# Shaping a minibinder against a nucleotidyltransferase domain

The surface this binder covers is one helix of the target, together with the loops and the strand beside it. It mixes exposed nonpolar side chains with several aspartates and a pair of arginines. The target is a polymerase beta nucleotidyltransferase domain-containing protein from Candidatus Melainabacteria bacterium GWF2_37_15, and the binder is a minibinder of 94 residues.

Target sequence: MTAKAEKIAEELRNSLKEREDFEGLYLYGSQAKGTQHEDSDIDIAGVFIQDVSYDREITLKVYDIDLKHDIVIDFQRVTKEQLIQNPVYFNEIKKGKYYGR

Starting binder sequence: NLAKLRRLLRRAIHQILRAIKKAQEIIAAEEEGEEEEFEETATFEDGNMSITATVRKDDDNEIEISLSYEDDDGDVTVDITEDNAIDILSFLEN

A model of the two together, with the target as the first chain:
């Protein structure tokens, strides 16, 4: 896991932490496994208390960090209920690093 | 397949939003009589599929955005707004 990816994950967590519905995020995928290529996306799963589908504030906050660091964040929005219902996916993201609210 | 299309579209939309910000910064920095045209085009490919994003600013400071998709069967081009781009990105995050 690179220092740049961890810094980006921390910045995104800090950007979202004031939201009452935000619980934390996982930095996972190639960045967590150390298999990233130079052009790899940064995989992040944001965990929310409830369904926040299509909330534009979240999209714009992710995009601001994407733009600042000139990288692409592959951001997914999930609830704990959705993770429980998809244990293969949950096991994948749990191998990454968690950044709590 | 759909996973490839989603990845290409996400990258194209991010490029569009970056280019819009650059165009807006150019407009804000322009002096009288020094207006310039601006254009950025980027293509993202995966196998036989490609997506091309173009952002243009004309000398009247109008910003135009187009998105093209191409595969072995043909191509389509649409003009979109910044709000369309943000909504597409929000959709891709689910």
């Amino acid at each position: 896991m690179t220092a740049k990816a961890e810094k980006i994950a921390e910045e995104l967590r800090n950007s979202l932490k004031e939201r009452e519905d935000f619980e934390g995020l996982y930095l996972y995928g190639s960045q967590a496994k150390g298999t990233q290529h130079e052009d790899s996306d940064i995989d992040i799963a944001g965990v929310f208390i409830q369904d926040v589908s299509y909330d534009r504030e979240i999209t714009l906050k992710v995009y601001d960090i994407d733009l600042k660091h000139d990288i692409v964040i592959d951001f997914q929005r999930v609830t704990k209920e959705q993770l429980i219902q998809n244990p293969v996916y949950f096991n994948e993201i749990k191998k990454g690093k968690y950044y709590g609210r | 397949n759909l996973a490839k299309l989603r990845r290409l579209l996400r990258r194209a939309i991010h490029q569009i939003l970056r280019a819009i910000k650059k165009a807006q910064e150019i407009i804000a920095a322009e002096e009288e009589g020094e207006e310039e045209e601006f254009e950025e085009t980027a293509t993202f490919e995966d196998g036989n599929m490609s997506i091309t994003a173009t952002v243009r600013k004309d000398d009247d400071n109008e910003i135009e955005i187009s998105l093209s998709y191409e595969d072995d069967d043909g191509d389509v081009t649409v003009d979109i707004t910044e709000d369309n781009a943000i909504d597409i990105l929000s959709f891709l995050e689910n």

Every structure and outcome here comes from computation, and none has been confirmed by experiment.

The binder meets the target with two helices. Its first helix offers mostly basic side chains to the region around target Tyr63, Asp66 and Asp70, while its second lies along target Tyr54, Arg56 and Thr59. Each step alters the parent sequence, meaning the best design so far, and is judged against it.

## Asparagine in place of Ser90

Ser90, in the binder's second helix, rests against target Tyr54 and Thr59 and hydrogen bonds to the latter. Is a variant with asparagine here going to bind the target worse?

Yes, it is predicted to bind worse, and the parent sequence stays. No reliable arrangement of the complex emerges, so contacts cannot explain the loss. The result speaks only for asparagine among these particular neighbours.

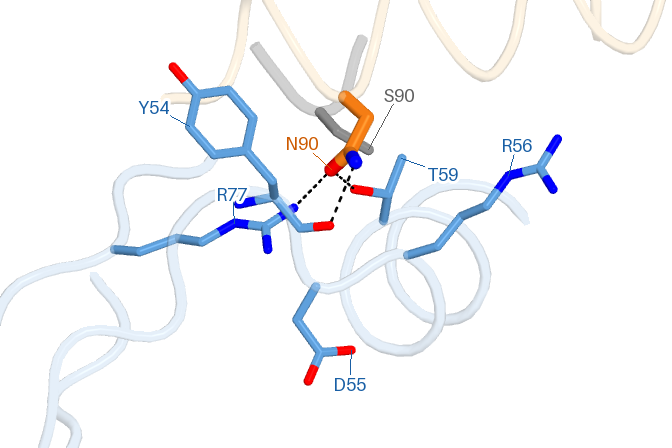
Asparagine (orange) in place of binder Ser90 (gray), with target Tyr54, Asp55, Arg56, Thr59 and Arg77 in blue. Only one of the repeated predictions is pictured each time, with dashes for its possible hydrogen bonds; the description keeps to bonds found in a majority of the models.

## Methionine in place of Arg6, tyrosine in place of Phe91, valine in place of Asn94

Arg6 in the binder's first helix only grazes target Gln76. Phe91 in the second lies against target Tyr54, and the terminal Asn94 touches and hydrogen bonds to target Ser53. Do these three changes improve on the parent sequence?

No, the prediction is a step backward, with no dependable bound structure. Valine cannot make a side-chain hydrogen bond to target Ser53, which may matter, but this step does not separate the changes.

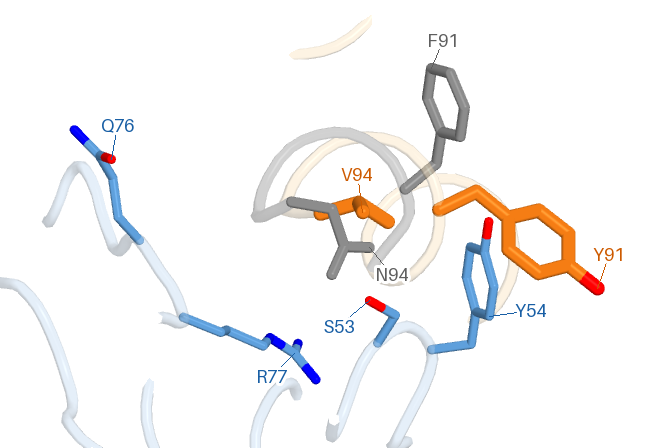
Valine in place of binder Asn94 and tyrosine in place of Phe91, near target Ser53, Tyr54, Gln76 and Arg77.

## Serine in place of Thr54

Binder Thr54 sits in the second strand and makes no lasting contact with the target. Would serine here hurt how the binder sticks?

No, it likely has no real effect on predicted binding. Serine also stays clear of the target, so the lost methyl group presumably matters little. The change is not kept.

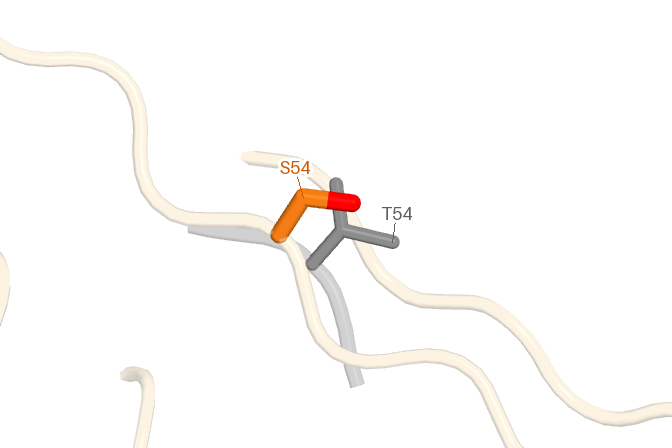
Serine in place of binder Thr54, with no target residue near enough to show.

## Leucine in place of Arg6, lysine in place of Arg11, glutamate in place of Ile86

In the binder's first helix, Arg6 brushes target Gln76, while Arg11 forms a salt bridge with target Asp41 and a hydrogen bond to the backbone of target Asp39. Ile86 in the second helix packs against target Arg56 and Leu60. Would you agree that this variant binds better than the parent sequence?

The prediction disagrees: it binds far worse and cannot be placed with confidence. One plausible cause is that glutamate brings a charge against nonpolar target Leu60, although the other changes may contribute.

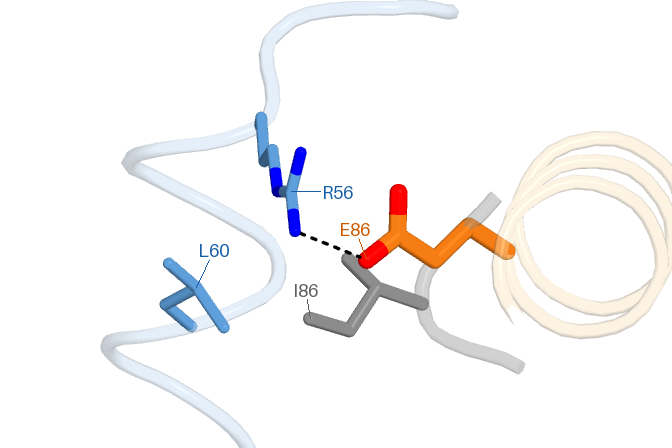
Glutamate in place of binder Ile86, beside target Arg56 and Leu60.

## Tyrosine in place of Phe91

This step changes only binder Phe91, whose ring leans on target Tyr54. Is the tyrosine variant going to bind worse?

No, it is expected to bind about equally, and the parent sequence stands. Tyrosine keeps the contact with target Tyr54, and its hydroxyl finds no target partner. This suggests that the earlier loss involving this change owes more to methionine at 6, valine at 94 or the combination.

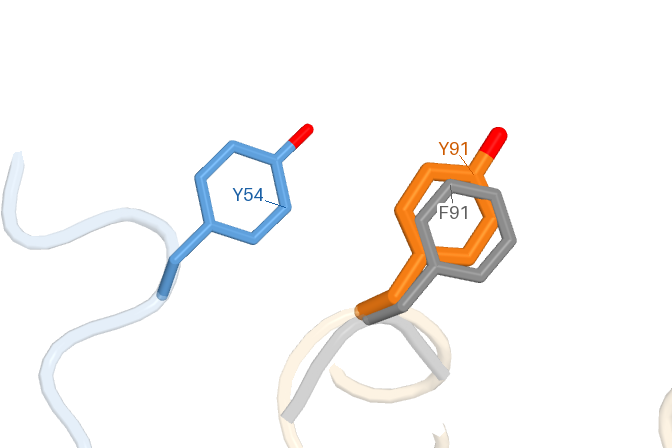
Tyrosine in place of binder Phe91, next to target Tyr54.

## Isoleucine in place of Glu93

Glu93 ends the binder's second helix. It touches target Thr59 and Phe75, hydrogen bonds to that threonine, and holds target Arg77 by both a salt bridge and a backbone hydrogen bond. Is isoleucine here an improvement?

No, it is a large step backward in predicted binding, and no trustworthy pose remains. Isoleucine cannot pair with the charge of target Arg77, which is a likely reason.

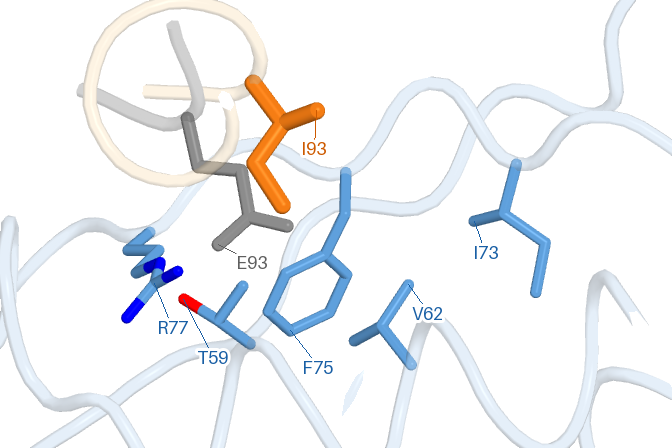
Isoleucine in place of binder Glu93, among target Thr59, Val62, Ile73, Phe75 and Arg77.

## Histidine in place of Arg11, glutamate in place of Asp83, histidine in place of Asn94

Binder Arg11 reaches target Asp39 and Asp41, Asp83 in the binder's second helix pairs with target Arg56, and binder Asn94 bonds to target Ser53. Would these changes hurt the binder's grip?

Yes, they are predicted to hurt. Binder Glu83 and His94 keep their predecessors' contacts. Binder His11 touches target Val72 and hydrogen bonds to target Asp41, but gives up the salt bridge and the backbone bond. Binder Glu93 also loses hold of target Thr59. These weakened polar links may explain the decline, though no single change can be blamed.

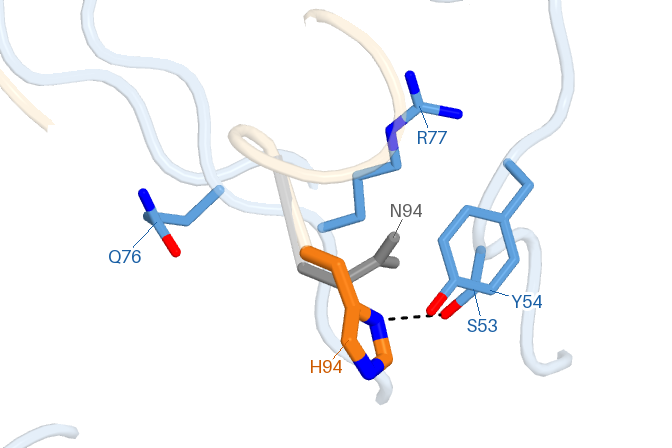
Histidine in place of binder Asn94, with target Ser53, Tyr54, Gln76 and Arg77.

## Aspartate in place of Glu64

Binder Glu64 lies in the third strand and has no regular partner on the target. Is it fair to claim that aspartate here makes a better binder?

No, the two are about equal in predicted binding, so glutamate stays. The shorter side chain keeps the charge and likewise stays off the interface, which probably explains the indifference.

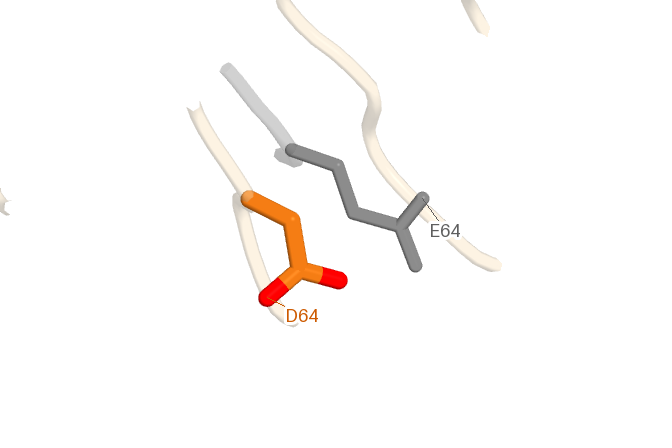
Aspartate in place of binder Glu64, too far from the target for any of its residues to appear.

## Tryptophan in place of Arg18

Arg18, in the binder's first helix, forms salt bridges with target Asp66 and Asp70, lies against target Leu67 and hydrogen bonds to the backbone of target Ile71. Its own backbone bonds to target Tyr63. Is the tryptophan variant going to bind worse?

Yes, modelled binding is worse. Tryptophan keeps only the links to target Tyr63 and Leu67. Elsewhere, binder His14 and Asp83 gain packing against target Tyr63 and Arg56, while binder Lys21 and Glu93 lose theirs against target Leu67 and Thr59. A large ring seems a poor substitute for positive charge at this acidic patch.

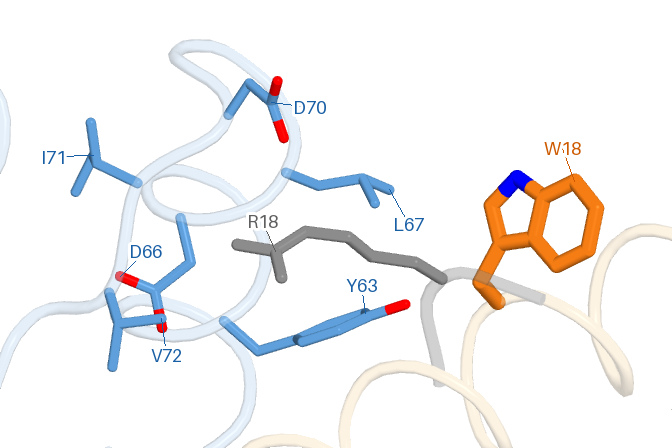
Tryptophan in place of binder Arg18, facing target Tyr63, Asp66, Leu67, Asp70 and Ile71.

## Arginine in place of Lys21, asparagine in place of both Leu89 and Ser90

Lys21 in the binder's first helix rests on target Leu67. In the second helix, Leu89 touches target Thr59, and Ser90 contacts target Tyr54 and bonds to that same threonine. Is this variant an improvement over the parent sequence?

Yes, it is a large predicted improvement and becomes the new parent sequence. Binder Arg21 forms a salt bridge with target Asp64, and binder Asn89 both touches and hydrogen bonds to target Tyr63. Binder Asn90, whose amide can donate and accept hydrogen bonds, links to target Thr59 and Arg77 and to the backbone of target Ser53 and Asp55.

Other contacts of the binder's first helix shift too. His14 and Arg18 settle against target Tyr63, and Lys22 against target Leu67. Arg10 loses its packing with target Asp74, Arg11 its salt bridge with target Asp41, and Leu17 its backbone bond to target Tyr63.

The new polar network probably outweighs those losses. Since asparagine at 90 fares worse on its own, its value appears to depend on one or both accompanying changes.

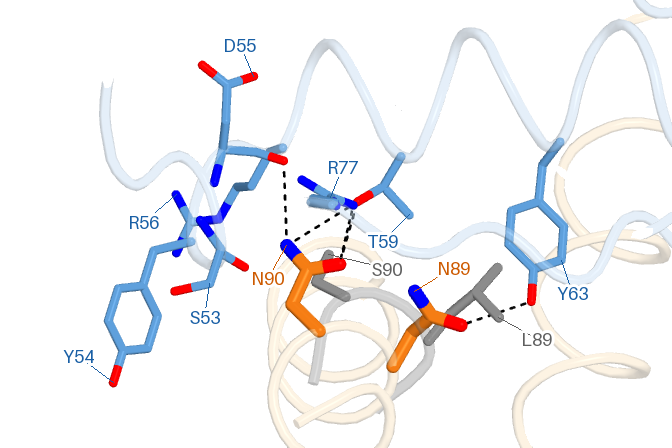
Asparagines in place of binder Ser90 and Leu89, with target Ser53, Asp55, Thr59, Tyr63 and Arg77.

## Aspartate in place of Arg21, serine in place of Glu82, aspartate in place of Glu93

Binder Arg21 and Glu93 form salt bridges with target Asp64 and Arg77, respectively. Glu82 in the binder's second helix just skims target Leu60. Would these changes hurt how the binder sticks?

Yes, they are predicted to hurt badly, leaving the bound arrangement uncertain. Aspartate at 21 would face a like charge, and aspartate at 93 may be too short for its partner. Either could contribute.

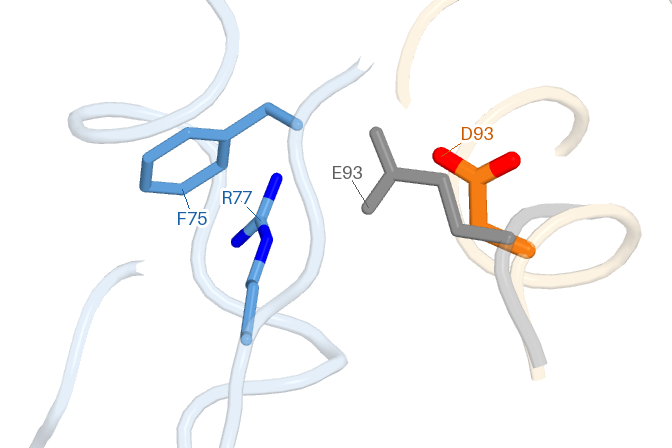
Aspartate in place of binder Glu93, laid onto the parent sequence's pose near target Phe75 and Arg77.

## Valine in place of Leu17, leucine in place of Ile86, aspartate in place of Asn90

Leu17 in the binder's first helix touches target Tyr63, and binder Ile86 nestles among target Arg56, Thr59 and Leu60. Binder Asn90 bonds to target Ser53, Asp55, Thr59 and Arg77. Would you agree that this variant is the better binder?

The computed result says otherwise: it binds worse. Binder Val17 still meets target Tyr63, but binder Leu86 reaches only target Arg56, against which binder Asp83 no longer packs. Binder Asp90 touches target Tyr54, bonds to target Thr59 and forms a salt bridge with target Arg77, yet loses the backbone bonds. Thinner packing and the missing amide donor are both plausible causes.

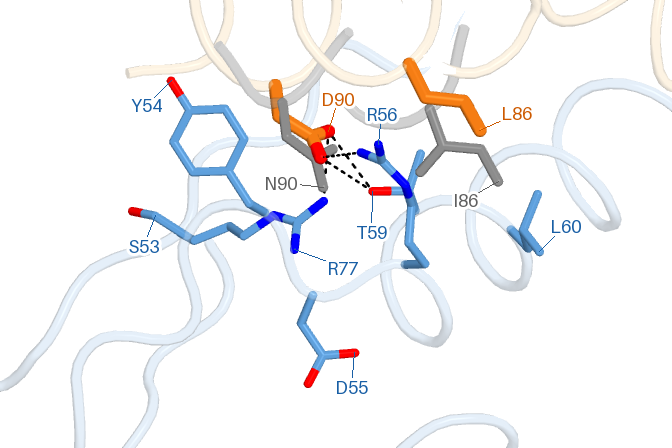
Aspartate in place of binder Asn90 and leucine in place of Ile86, with target Tyr54, Arg56, Thr59, Leu60 and Arg77.

## Glutamate in place of Arg18, glutamine in place of Glu25, threonine in place of Asn90

Binder Arg18 pairs with target Asp66 and Asp70 and lies across target Tyr63 and Leu67. Glu25, further along the same binder helix, hardly reaches that leucine. Binder Asn90 holds its hydrogen bond network around target Thr59. Is this variant going to bind worse?

Yes, far worse by prediction, with no convincing pose. Glutamate at 18 would probably be repelled by the aspartates, and threonine may not span the network at 90, but their effects are not separated.

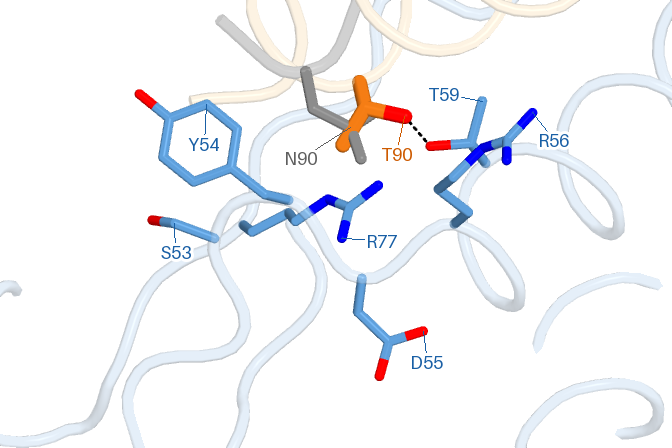
Threonine in place of binder Asn90, near target Ser53, Asp55, Thr59 and Arg77.

## Aspartate in place of Gln24

Gln24, in the binder's first helix, has no persistent contact with the target. Does aspartate here improve on the parent sequence?

Yes, predicted binding improves, and this variant becomes the parent sequence. Asp24 itself also stays off the target, but binder Arg21 now packs against target Tyr63. The aspartate sits about one helical turn from that arginine and may help position it, although the contacts do not establish this.

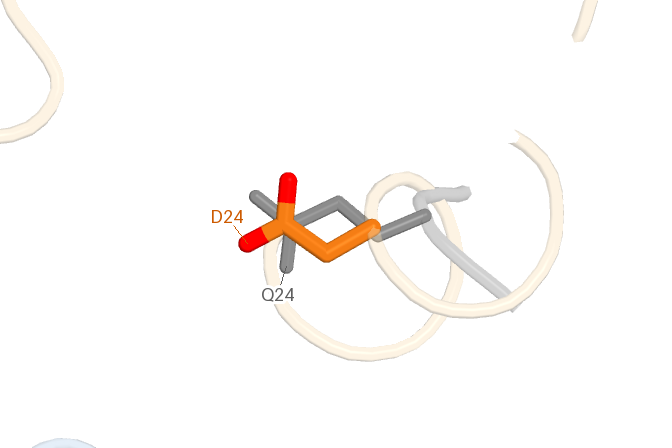
Aspartate in place of binder Gln24, with no target residue within drawing range.

## Threonine in place of Ile86

Binder Ile86 fills the space beside target Arg56, Thr59 and Leu60. Would threonine here weaken the binder's hold?

Yes, it is predicted to weaken it greatly, and the binder has no well-defined placement. Threonine branches as isoleucine does but is smaller and polar, so this spot appears to need nonpolar bulk of a suitable shape.

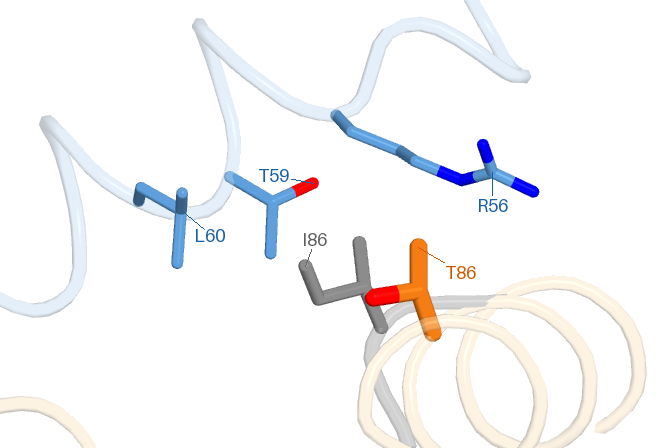
Threonine in place of binder Ile86, overlaid on the parent sequence's pose with target Arg56, Thr59 and Leu60.

## Isoleucine in place of Lys22

Lys22, in the binder's first helix, lies against target Leu67. Does the claim that isoleucine here makes a better binder hold up?

No, the variant is expected to bind far worse, and there is no reliable structure to show why. Lysine's flexible chain and positive charge may suit this acidic neighbourhood better than a short, branched side chain, even though its direct partner is a leucine.

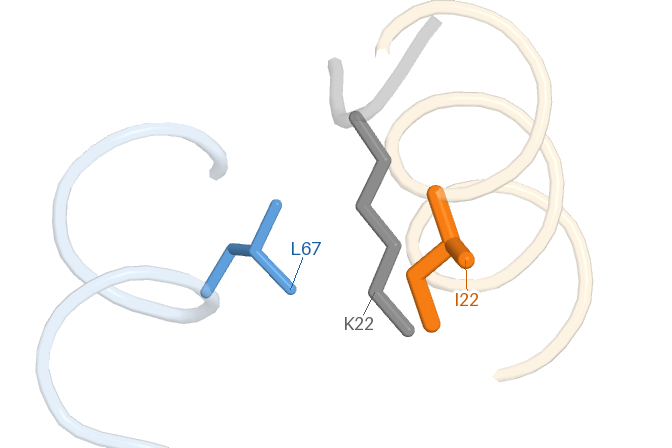
Isoleucine in place of binder Lys22, beside target Leu67.

## Aspartate in place of Arg18

Binder Arg18 lies along target Tyr63, Asp66 and Leu67 and forms salt bridges with target Asp66 and Asp70. Is a variant with aspartate here going to bind worse?

Yes, computed binding is far worse. The salt bridges and packing disappear, and the new negative charge sits close to target Asp66. Taken with the tryptophan result, this suggests that removing the positive charge is costly and reversing it more so.

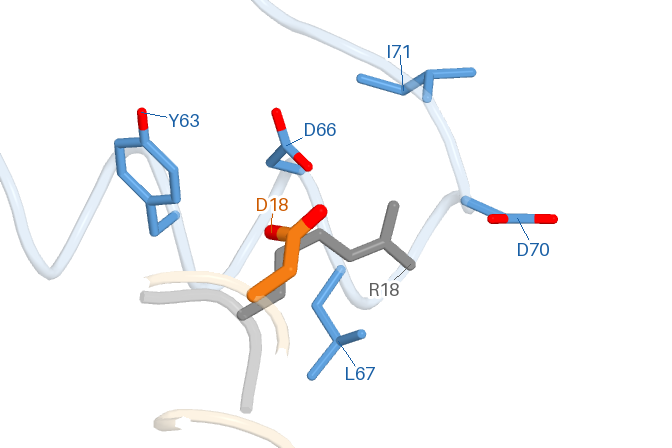
Aspartate in place of binder Arg18, opposite target Tyr63, Asp66, Leu67 and Asp70.

## Serine in place of His14

His14, in the binder's first helix, fits against target Tyr63, Asp66 and Val72 and hydrogen bonds to the aspartate. Is serine here an improvement?

No, it is a major predicted setback, and no secure pose is found. Serine can form hydrogen bonds, but it is probably too small to cover the surface that the ring does.

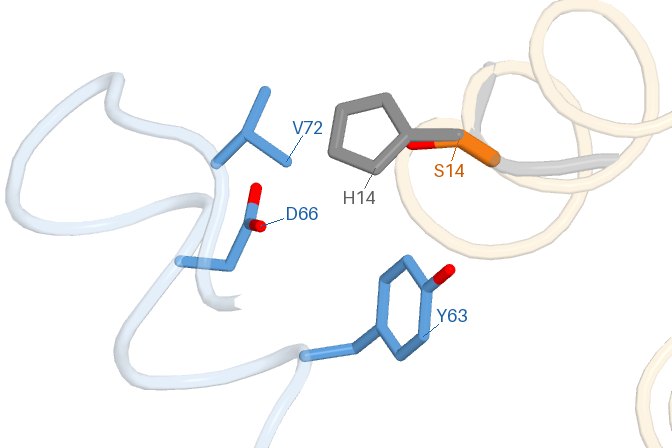
Serine in place of binder His14, set onto the parent sequence's pose with target Tyr63, Asp66 and Val72.

## Asparagine in place of His14

Binder His14, with the same contacts to target Tyr63, Asp66 and Val72, now gives way to asparagine. Would this hurt how the binder sticks?

Yes, it is predicted to hurt severely, again without a dependable structure. Asparagine can mimic some of histidine's hydrogen bonding, so the two results together suggest that the ring's size and shape matter as well.

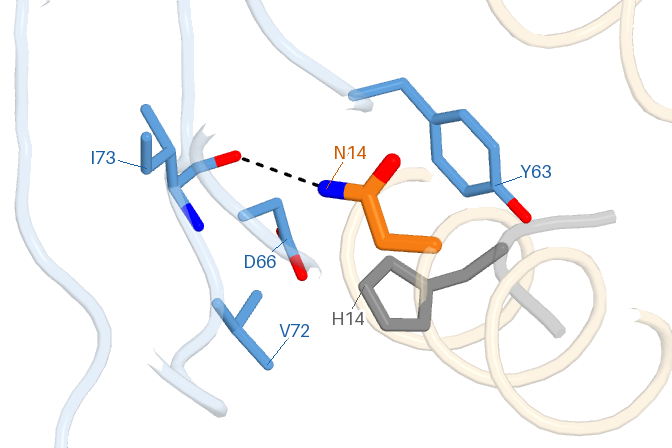
Asparagine in place of binder His14, near target Tyr63, Asp66, Val72 and Ile73.

## What this target wants from a binder

The best design carries arginine in place of Lys21, aspartate in place of Gln24, and asparagine in place of both Leu89 and Ser90. It is predicted to bind far better than the starting design, and its interface is modelled with confidence.

Final binder sequence: NLAKLRRLLRRAIHQILRAIRKADEIIAAEEEGEEEEFEETATFEDGNMSITATVRKDDDNEIEISLSYEDDDGDVTVDITEDNAIDINNFLEN

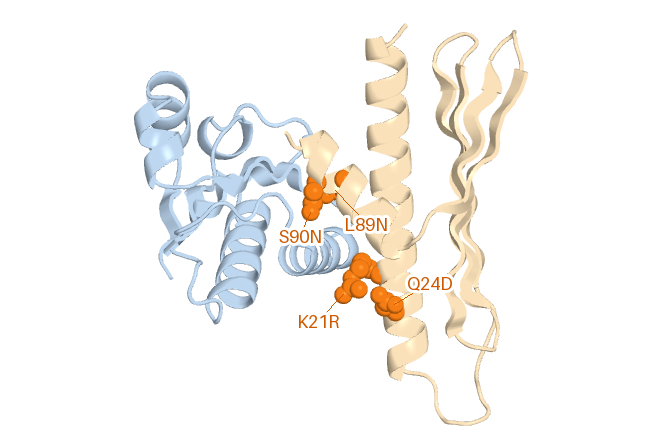
The whole final complex, with the target in pale blue, the binder in pale orange and the side chains that differ from the start as orange spheres.

On the binder's first helix, the predictions favor long, positive side chains that lie across the target's helix and reach its aspartates. Arg18 pairs with target Asp66 and Asp70, Arg21 pairs with target Asp64, and Lys22 covers target Leu67. They also favor histidine at 14, between target Tyr63, Asp66 and Val72, and aspartate at 24, just outside the interface. Binder Arg10 and Leu17 meet target Asp74 and Tyr63, though neither is tested alone.

On the second helix, the predictions favor isoleucine at 86 against target Arg56, Thr59 and Leu60, with polar residues around it. Asparagines at 89 and 90, favored in company with Arg21, bond to target Tyr63 and to the region around target Thr59. Acidic side chains meet the target's arginines, with binder Asp83 and Asp87 at target Arg56 and binder Glu93 at target Arg77.

Conservative changes at binder positions 54, 64 and 91 make little predicted difference. The predictions argue against negative charge facing the target's aspartates, small polar replacements for His14, a polar side chain at 86, and nonpolar replacements for the charged residues at 18, 22 and 93.